The binder covers a patch of β-strands and flanking loops on a CULT domain-containing protein from unclassified Gammaproteobacteria. The strands expose aromatic and aliphatic side chains, while the loops offer polar groups and open backbone. The binder is a 69-residue miniprotein that lays two helices across this surface.

Target sequence: MDTVIPCYWFDTTGNPDAVAKVREHEADIDRGKKIRCRSCEHIVTDDGQRIAVDNSHSHHKTNPNGVEYHFQCFGQAPGCDAYGVATAEHTWFTGYRWQIAVCNSCGEHLGWYFRGEASFYGLITARLIQDAERPG

Starting binder: QSEIEREIRRFRRIFRTFLEQYGGMFSESVKKKKKGGDSEEAQKFMEEFEKFMNDFLEKLIRRIRRRRQ

Predicted starting complex, target first:
Amino acid sequence: MDTVIPCYWFDTTGNPDAVAKVREHEADIDRGKKIRCRSCEHIVTDDGQRIAVDNSHSHHKTNPNGVEYHFQCFGQAPGCDAYGVATAEHTWFTGYRWQIAVCNSCGEHLGWYFRGEASFYGLITARLIQDAERPG
Amino acid sequence: QSEIEREIRRFRRIFRTFLEQYGGMFSESVKKKKKGGDSEEAQKFMEEFEKFMNDFLEKLIRRIRRRRQ
Repeated sequence: MDTVIPCYWFDTTGNPDAVAKVREHEADIDRGKKIRCRSCEHIVTDDGQRIAVDNSHSHHKTNPNGVEYHFQCFGQAPGCDAYGVATAEHTWFTGYRWQIAVCNSCGEHLGWYFRGEASFYGLITARLIQDAERPG
Repeated sequence: QSEIEREIRRFRRIFRTFLEQYGGMFSESVKKKKKGGDSEEAQKFMEEFEKFMNDFLEKLIRRIRRRRQ
């Protein structure tokens, strides 16, 4: 089993969720609610990018200094920039190295870019604006 | 508000994040004070800082060029 599985890429053979039946290119998904930086409202990703890592889309993790983060996983986040040497130090995901991920417009720390077999972004939920249901 | 003031605020925010997320590793290394480890870990942090600065400057140049188009 891969540790990074897109919510809509998982086939039914190994996925208990209904989204596993879709093995289509991401270009086939046409309803991506925008997800924005809370500090500046810059669009950083969309609902079509949501994925599950370690069988969960949402994670609660604590860093070595005791700071707790609640974040969600995304395959791509075009509105983010990643900085720093990718490091495995204190990584929450075995086999992944992380870099800080920031809003590429205002620089707000939004999470981490996890580089590994299937790279992904972990974005801190409290630092995002997630549009509920908003037709285009 | 000037374009320069916005970029300075952006830089300060990103740099603060870098220090908070990567600087903790450096701070722990200094506290441990291990022989040999002090030199190696200090060099690792300097390499990370250099890469961070190079990455930031490359992206900053691209941002400036996009605004001049």

All structures and effects on binding are computed estimates, and none has been tested by experiment. Each mutant is built from and compared with the reference, the best design so far.

The predicted consequence of changing isoleucine 14 to leucine, in helix 1, is weaker binding. Leucine still meets target Tyr83 and Val102 but loses Gly107, and binder Arg10 loses its salt bridge to target Asp81. Since the two side chains are isomers, shape probably matters here.

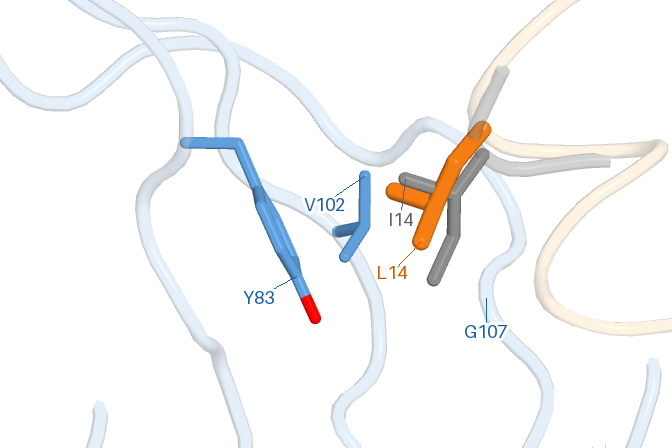
Isoleucine 14 (old side chain, gray) to leucine (new, orange), with target Tyr83, Val102 and Gly107 (blue). Only one of the repeated predictions is pictured each time, with dashes for its possible hydrogen bonds; the text counts only contacts that most of the models share.

If aspartate 55 in helix 2 is changed to glutamine, the binder is predicted to bind better. Aspartate only grazes target Tyr83 and Gly84, whereas the longer, neutral glutamine rests against both and hydrogen-bonds to the Gly84 backbone. This mutant becomes the reference.

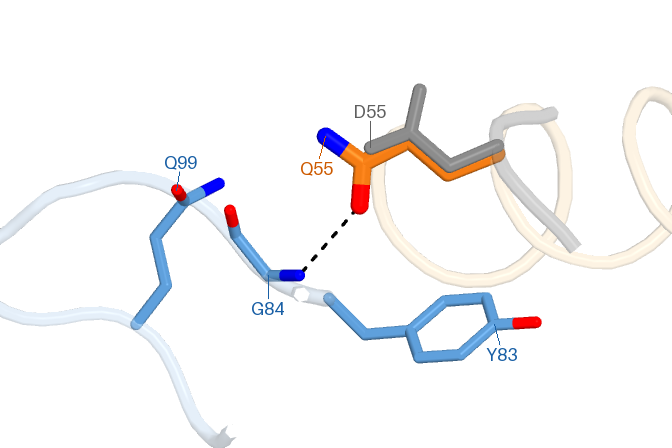
Aspartate 55 to glutamine, with target Tyr83, Gly84 and Gln99.

For this binder, arginine 63 to lysine, in helix 2, is predicted to hinder binding. The charge survives, but the hydrogen bond to the backbone of target Asn104 does not, suggesting a need for arginine's longer reach or its guanidinium group.

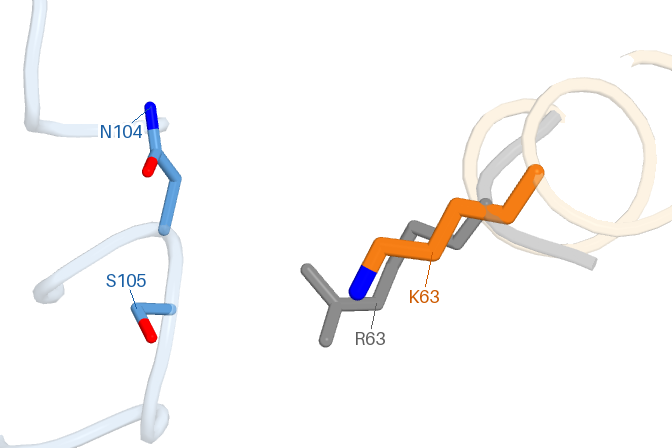
Arginine 63 to lysine, with target Asn104 and Ser105.

Change arginine 10 to valine in helix 1, and predicted binding declines. Valine keeps the contact with target Cys106, but a short hydrocarbon cannot replace the salt bridge to Asp81 or the hydrogen bond to Tyr83.

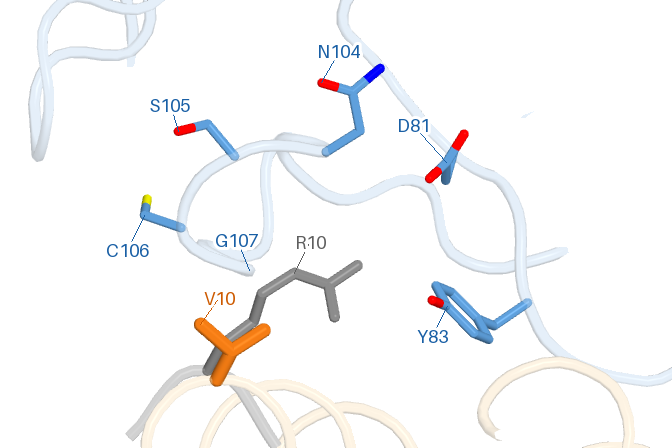
Arginine 10 to valine, with target Asp81, Tyr83 and Cys106.

Upon mutation of arginine 13 to tyrosine, lysine 59 to histidine and arginine 63 to alanine, the complex is expected to form far less readily. The mutations span both helices and remove hydrogen bonds to the target backbone at Cys106, Ala82 and Asn104, respectively. Their individual costs cannot be separated.

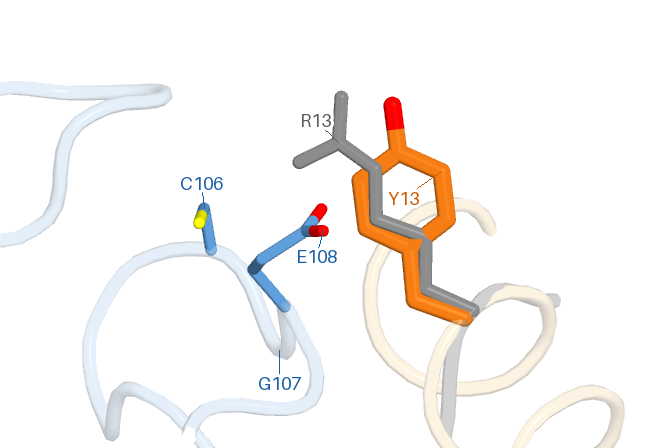
Arginine 13 to tyrosine, with target Cys106, Gly107 and Glu108.

The binder bearing glutamine 55 to tryptophan is predicted to hold the target far less well than the reference. The indole touches target Tyr83 but gives up both packing and hydrogen bonding at Gly84. A slender polar side chain seems to suit this strand end better than a bulky ring.

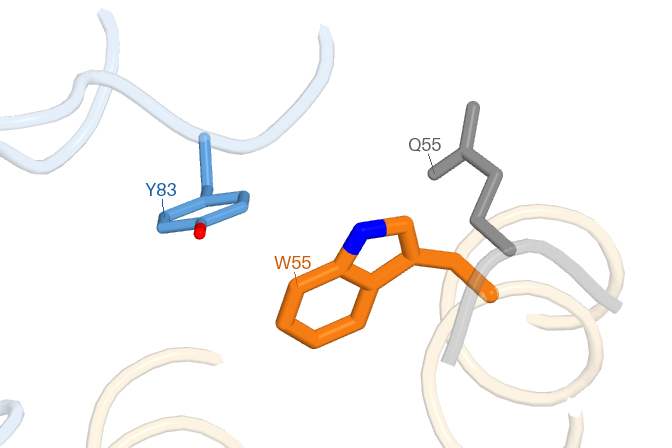
Glutamine 55 to tryptophan beside target Tyr83, with the old binder laid onto the new pose.

Changing glutamine 21 to arginine, in helix 1, results in much weaker predicted binding. Glutamine hydrogen-bonds to target Tyr69 and Trp112. Arginine abandons both and bonds to the backbone of target Val85, while binder Tyr22 loses its own bond there. An amide can accept as well as donate hydrogen bonds, which may be what this site requires.

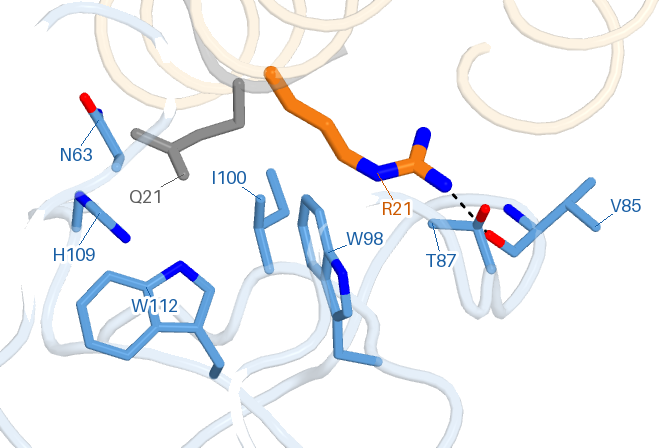
Glutamine 21 to arginine, with target Val85, Trp98, Ile100 and Trp112.

Given threonine 17 to histidine, in helix 1, the binder is expected to bind worse. Histidine reaches target Glu108 and bonds to the His109 backbone, but loses threonine's contact with Ile100. The new hydrogen bond apparently does not repay the lost packing.

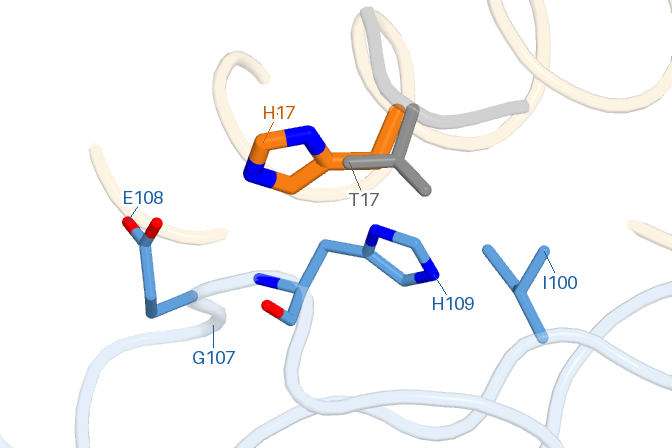
Threonine 17 to histidine, with target Ile100, Glu108 and His109.

Together, arginine 13 to aspartate, threonine 17 to phenylalanine and phenylalanine 56 to alanine greatly hinder predicted binding. The original residues touch target Cys106 and Gly107, Ile100 and His109, and Tyr83, respectively. The mutant cannot be placed reliably on the target, so its contacts offer no explanation.

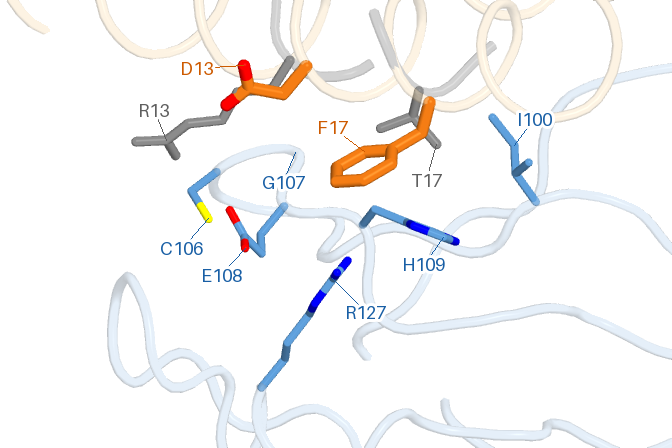
Threonine 17 to phenylalanine and arginine 13 to aspartate, laid onto the earlier pose, with target Ile100, Cys106 and His109.

Introduce serine 29 to asparagine in helix 1, and predicted binding improves. Serine has no lasting partner, whereas the longer amide donates a hydrogen bond to target Glu89, plausibly securing the edge of the interface. This mutant becomes the reference.

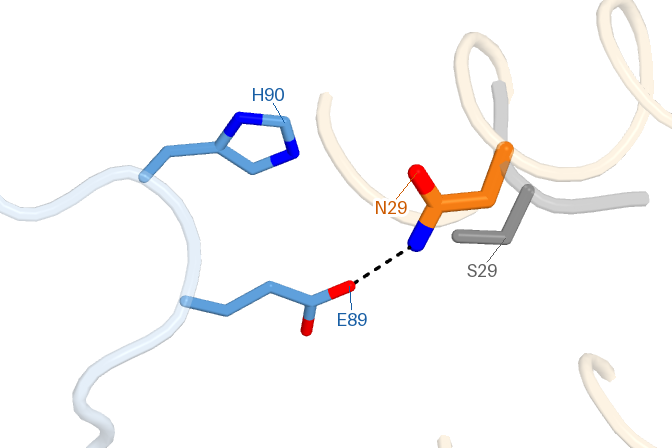
Serine 29 to asparagine, with target Glu89 and His90.

With isoleucine 14 to valine, phenylalanine 52 to methionine and leucine 60 to alanine, the complex is expected to form less readily. The smaller valine loses target Gly107, methionine still meets Tyr83, and binder position 60 has no stable target contact before or after. No single mutation can be blamed.

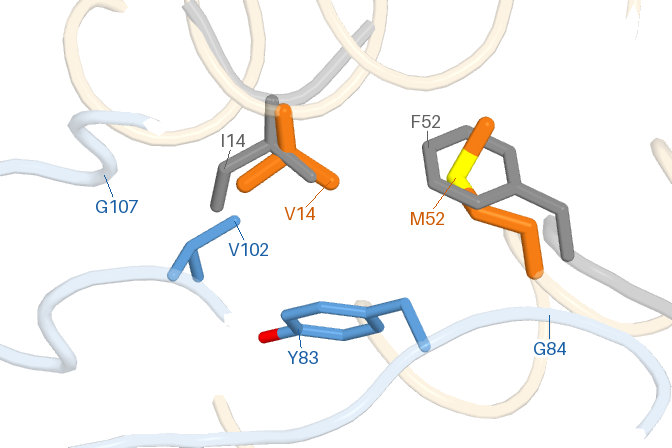
Isoleucine 14 to valine and phenylalanine 52 to methionine, with target Tyr83, Val102 and Gly107.

The binder carrying lysine 59 to arginine, in helix 2, is predicted to stick about as well as the reference. It stays against target Tyr83 and exchanges contact with Asp81 for a hydrogen bond to the Ala82 backbone, apparently an even trade. The reference is unchanged.

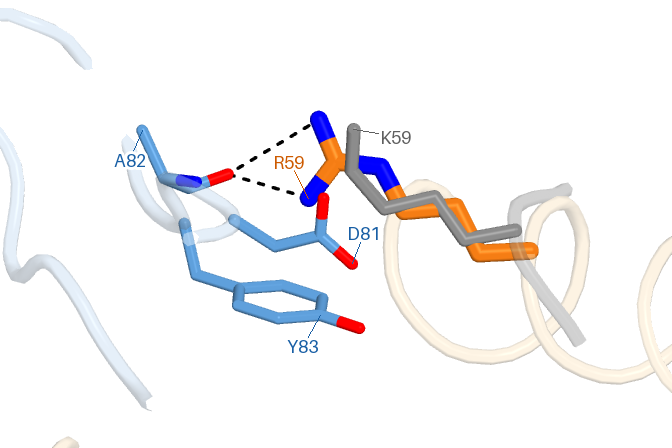
Lysine 59 to arginine, with target Asp81, Ala82 and Tyr83.

The computed consequence of isoleucine 14 to valine, glutamate 48 to aspartate and phenylalanine 56 to proline is greatly weakened binding. All three positions keep their target partners, but binder Lys44, Lys51 and Phe52 lose contacts along helix 2. Proline may distort that helix, although its effect is not isolated.

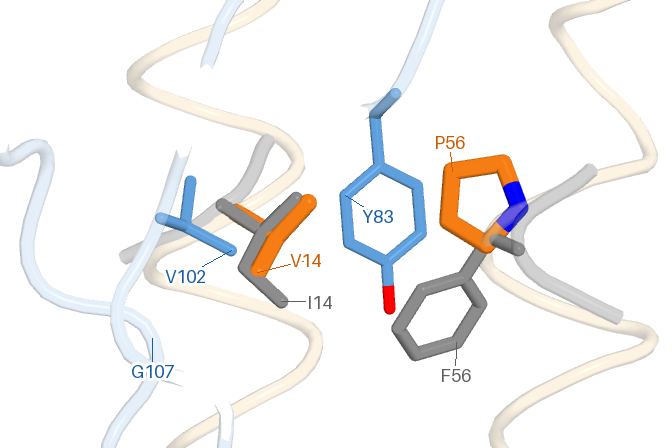
Isoleucine 14 to valine and phenylalanine 56 to proline, with target Tyr83, Val102 and Gly107.

If the binder receives arginine 10 to isoleucine, tyrosine 22 to glutamate and glutamine 55 to aspartate, it is predicted to bind worse. The salt bridge to target Asp81 disappears, and glutamate only brushes target Val85 and Trp98, where the tyrosine ring lay snugly. Aspartate retains the hydrogen bond to target Gly84 here, so that bond is not unique to glutamine.

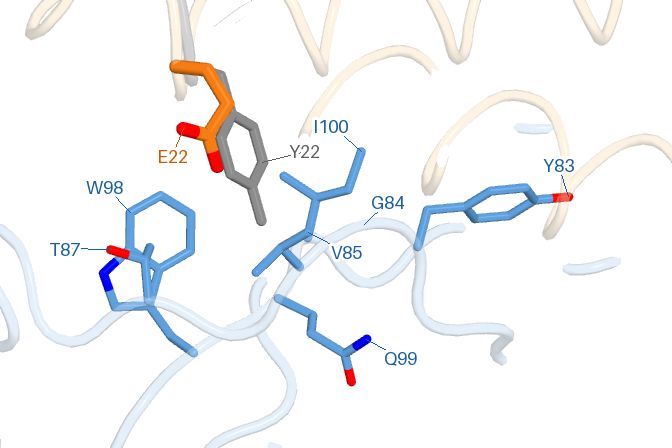
Tyrosine 22 to glutamate, with target Gly84, Val85, Trp98 and Ile100.

Combining isoleucine 14 to alanine, asparagine 29 to glutamine and phenylalanine 52 to arginine is predicted to hinder binding severely. Stripping hydrophobic cover from target Tyr83 is a possible cause, but no trustworthy arrangement of the complex emerges to support it.

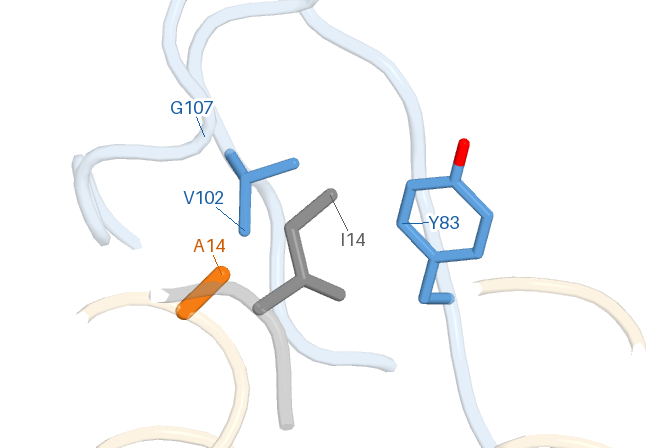
Isoleucine 14 to alanine, with target Tyr83, Val102 and Gly107.

Introduce phenylalanine 52 to methionine alone, in helix 2, and predicted binding falls sharply. Methionine scarcely reaches target Tyr83, and binder Asn29 and Lys44 lose their bonds to target Glu89. The rigid ring may help seat the whole binder. The earlier triple mutant containing this mutation suffers less, so its cost seems to depend on context.

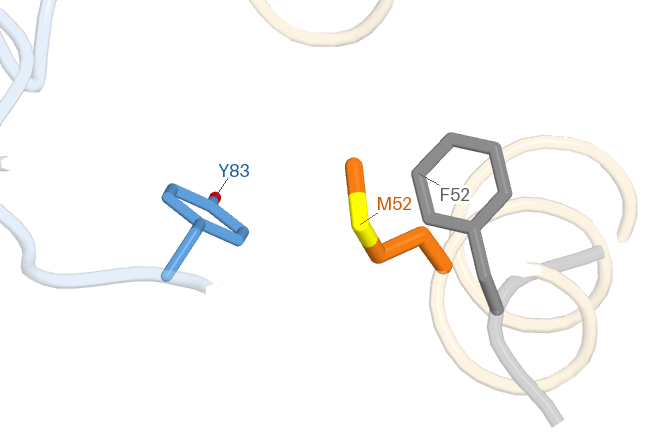
Phenylalanine 52 to methionine beside target Tyr83, with the old binder laid onto the new pose.

Upon mutation of aspartate 38 to proline, lysine 51 to valine and lysine 59 to arginine, all in helix 2, the complex is expected to form more readily. Proline makes no persistent target contact, valine gives target Val85 a nonpolar neighbor in place of lysine, and arginine again bonds to the target backbone at Ala82. Because the arginine alone changes little, the gain probably involves the other mutations or the combination. This mutant becomes the reference.

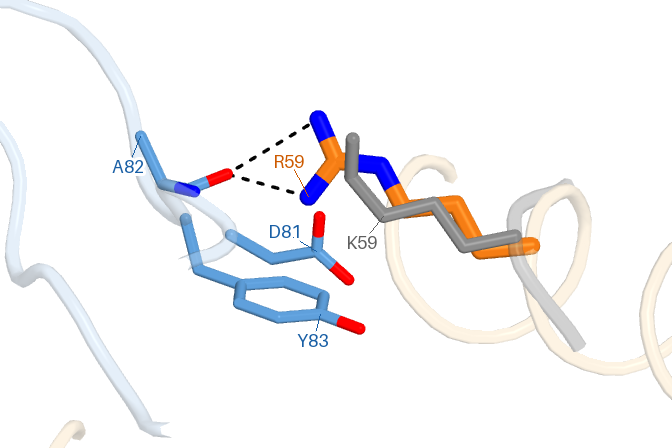
Lysine 59 to arginine, with target Asp81, Ala82 and Tyr83.

The binder bearing glycine 24 to proline, in helix 1, is predicted to stick less well than the reference. The glycine backbone hydrogen-bonds to target Asn65. Proline, which lacks an amide hydrogen and strains helices, loses that bond, and nearby binder Met25, Glu28 and Asn29 also lose contacts.

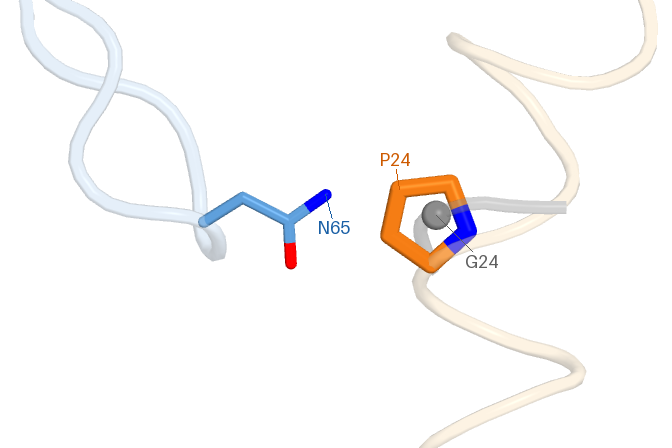
Glycine 24 to proline, with target Asn65.

The best design therefore carries aspartate 55 to glutamine, serine 29 to asparagine, aspartate 38 to proline, lysine 51 to valine and lysine 59 to arginine. Its interface is modeled with confidence, and it is predicted to bind far better than the starting binder.

Final binder: QSEIEREIRRFRRIFRTFLEQYGGMFSENVKKKKKGGPSEEAQKFMEEFEVFMNQFLERLIRRIRRRRQ

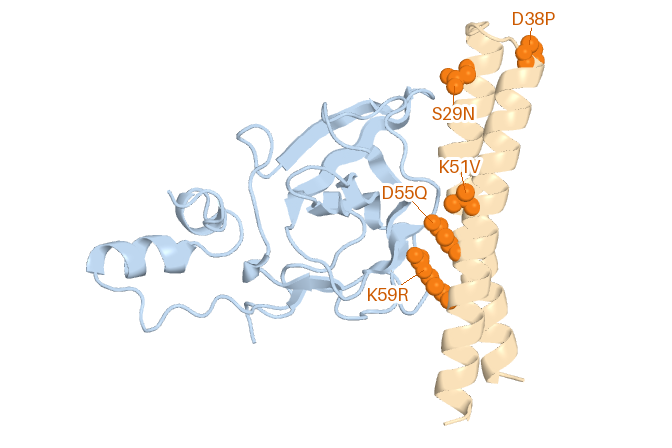
The final complex, with the target pale blue, the binder pale orange and side chains that differ from the start as orange spheres.

The predictions favor a binder that surrounds target Tyr83 with well-fitted hydrophobic side chains, notably isoleucine at 14 and phenylalanine at 52. Binder Phe56 and Tyr22 extend the packing across the strands, though neither is tested alone. Near target Ile100, the preference is for a compact threonine at binder position 17 and a glutamine at 21 that bonds to target Tyr69 and Trp112.

Around this center, the predictions favor specific polar partners: binder Arg10 for target Asp81, Arg63 for the Asn104 backbone, Gln55 for the Gly84 backbone and Asn29 for Glu89. Binder position 59 accepts lysine or arginine, and Pro38 and Val51 are supported only in combination with Arg59. The models argue against large rings at 17 and 55, proline within the contacting stretches of helix, and the assumption that a conservative substitution is harmless.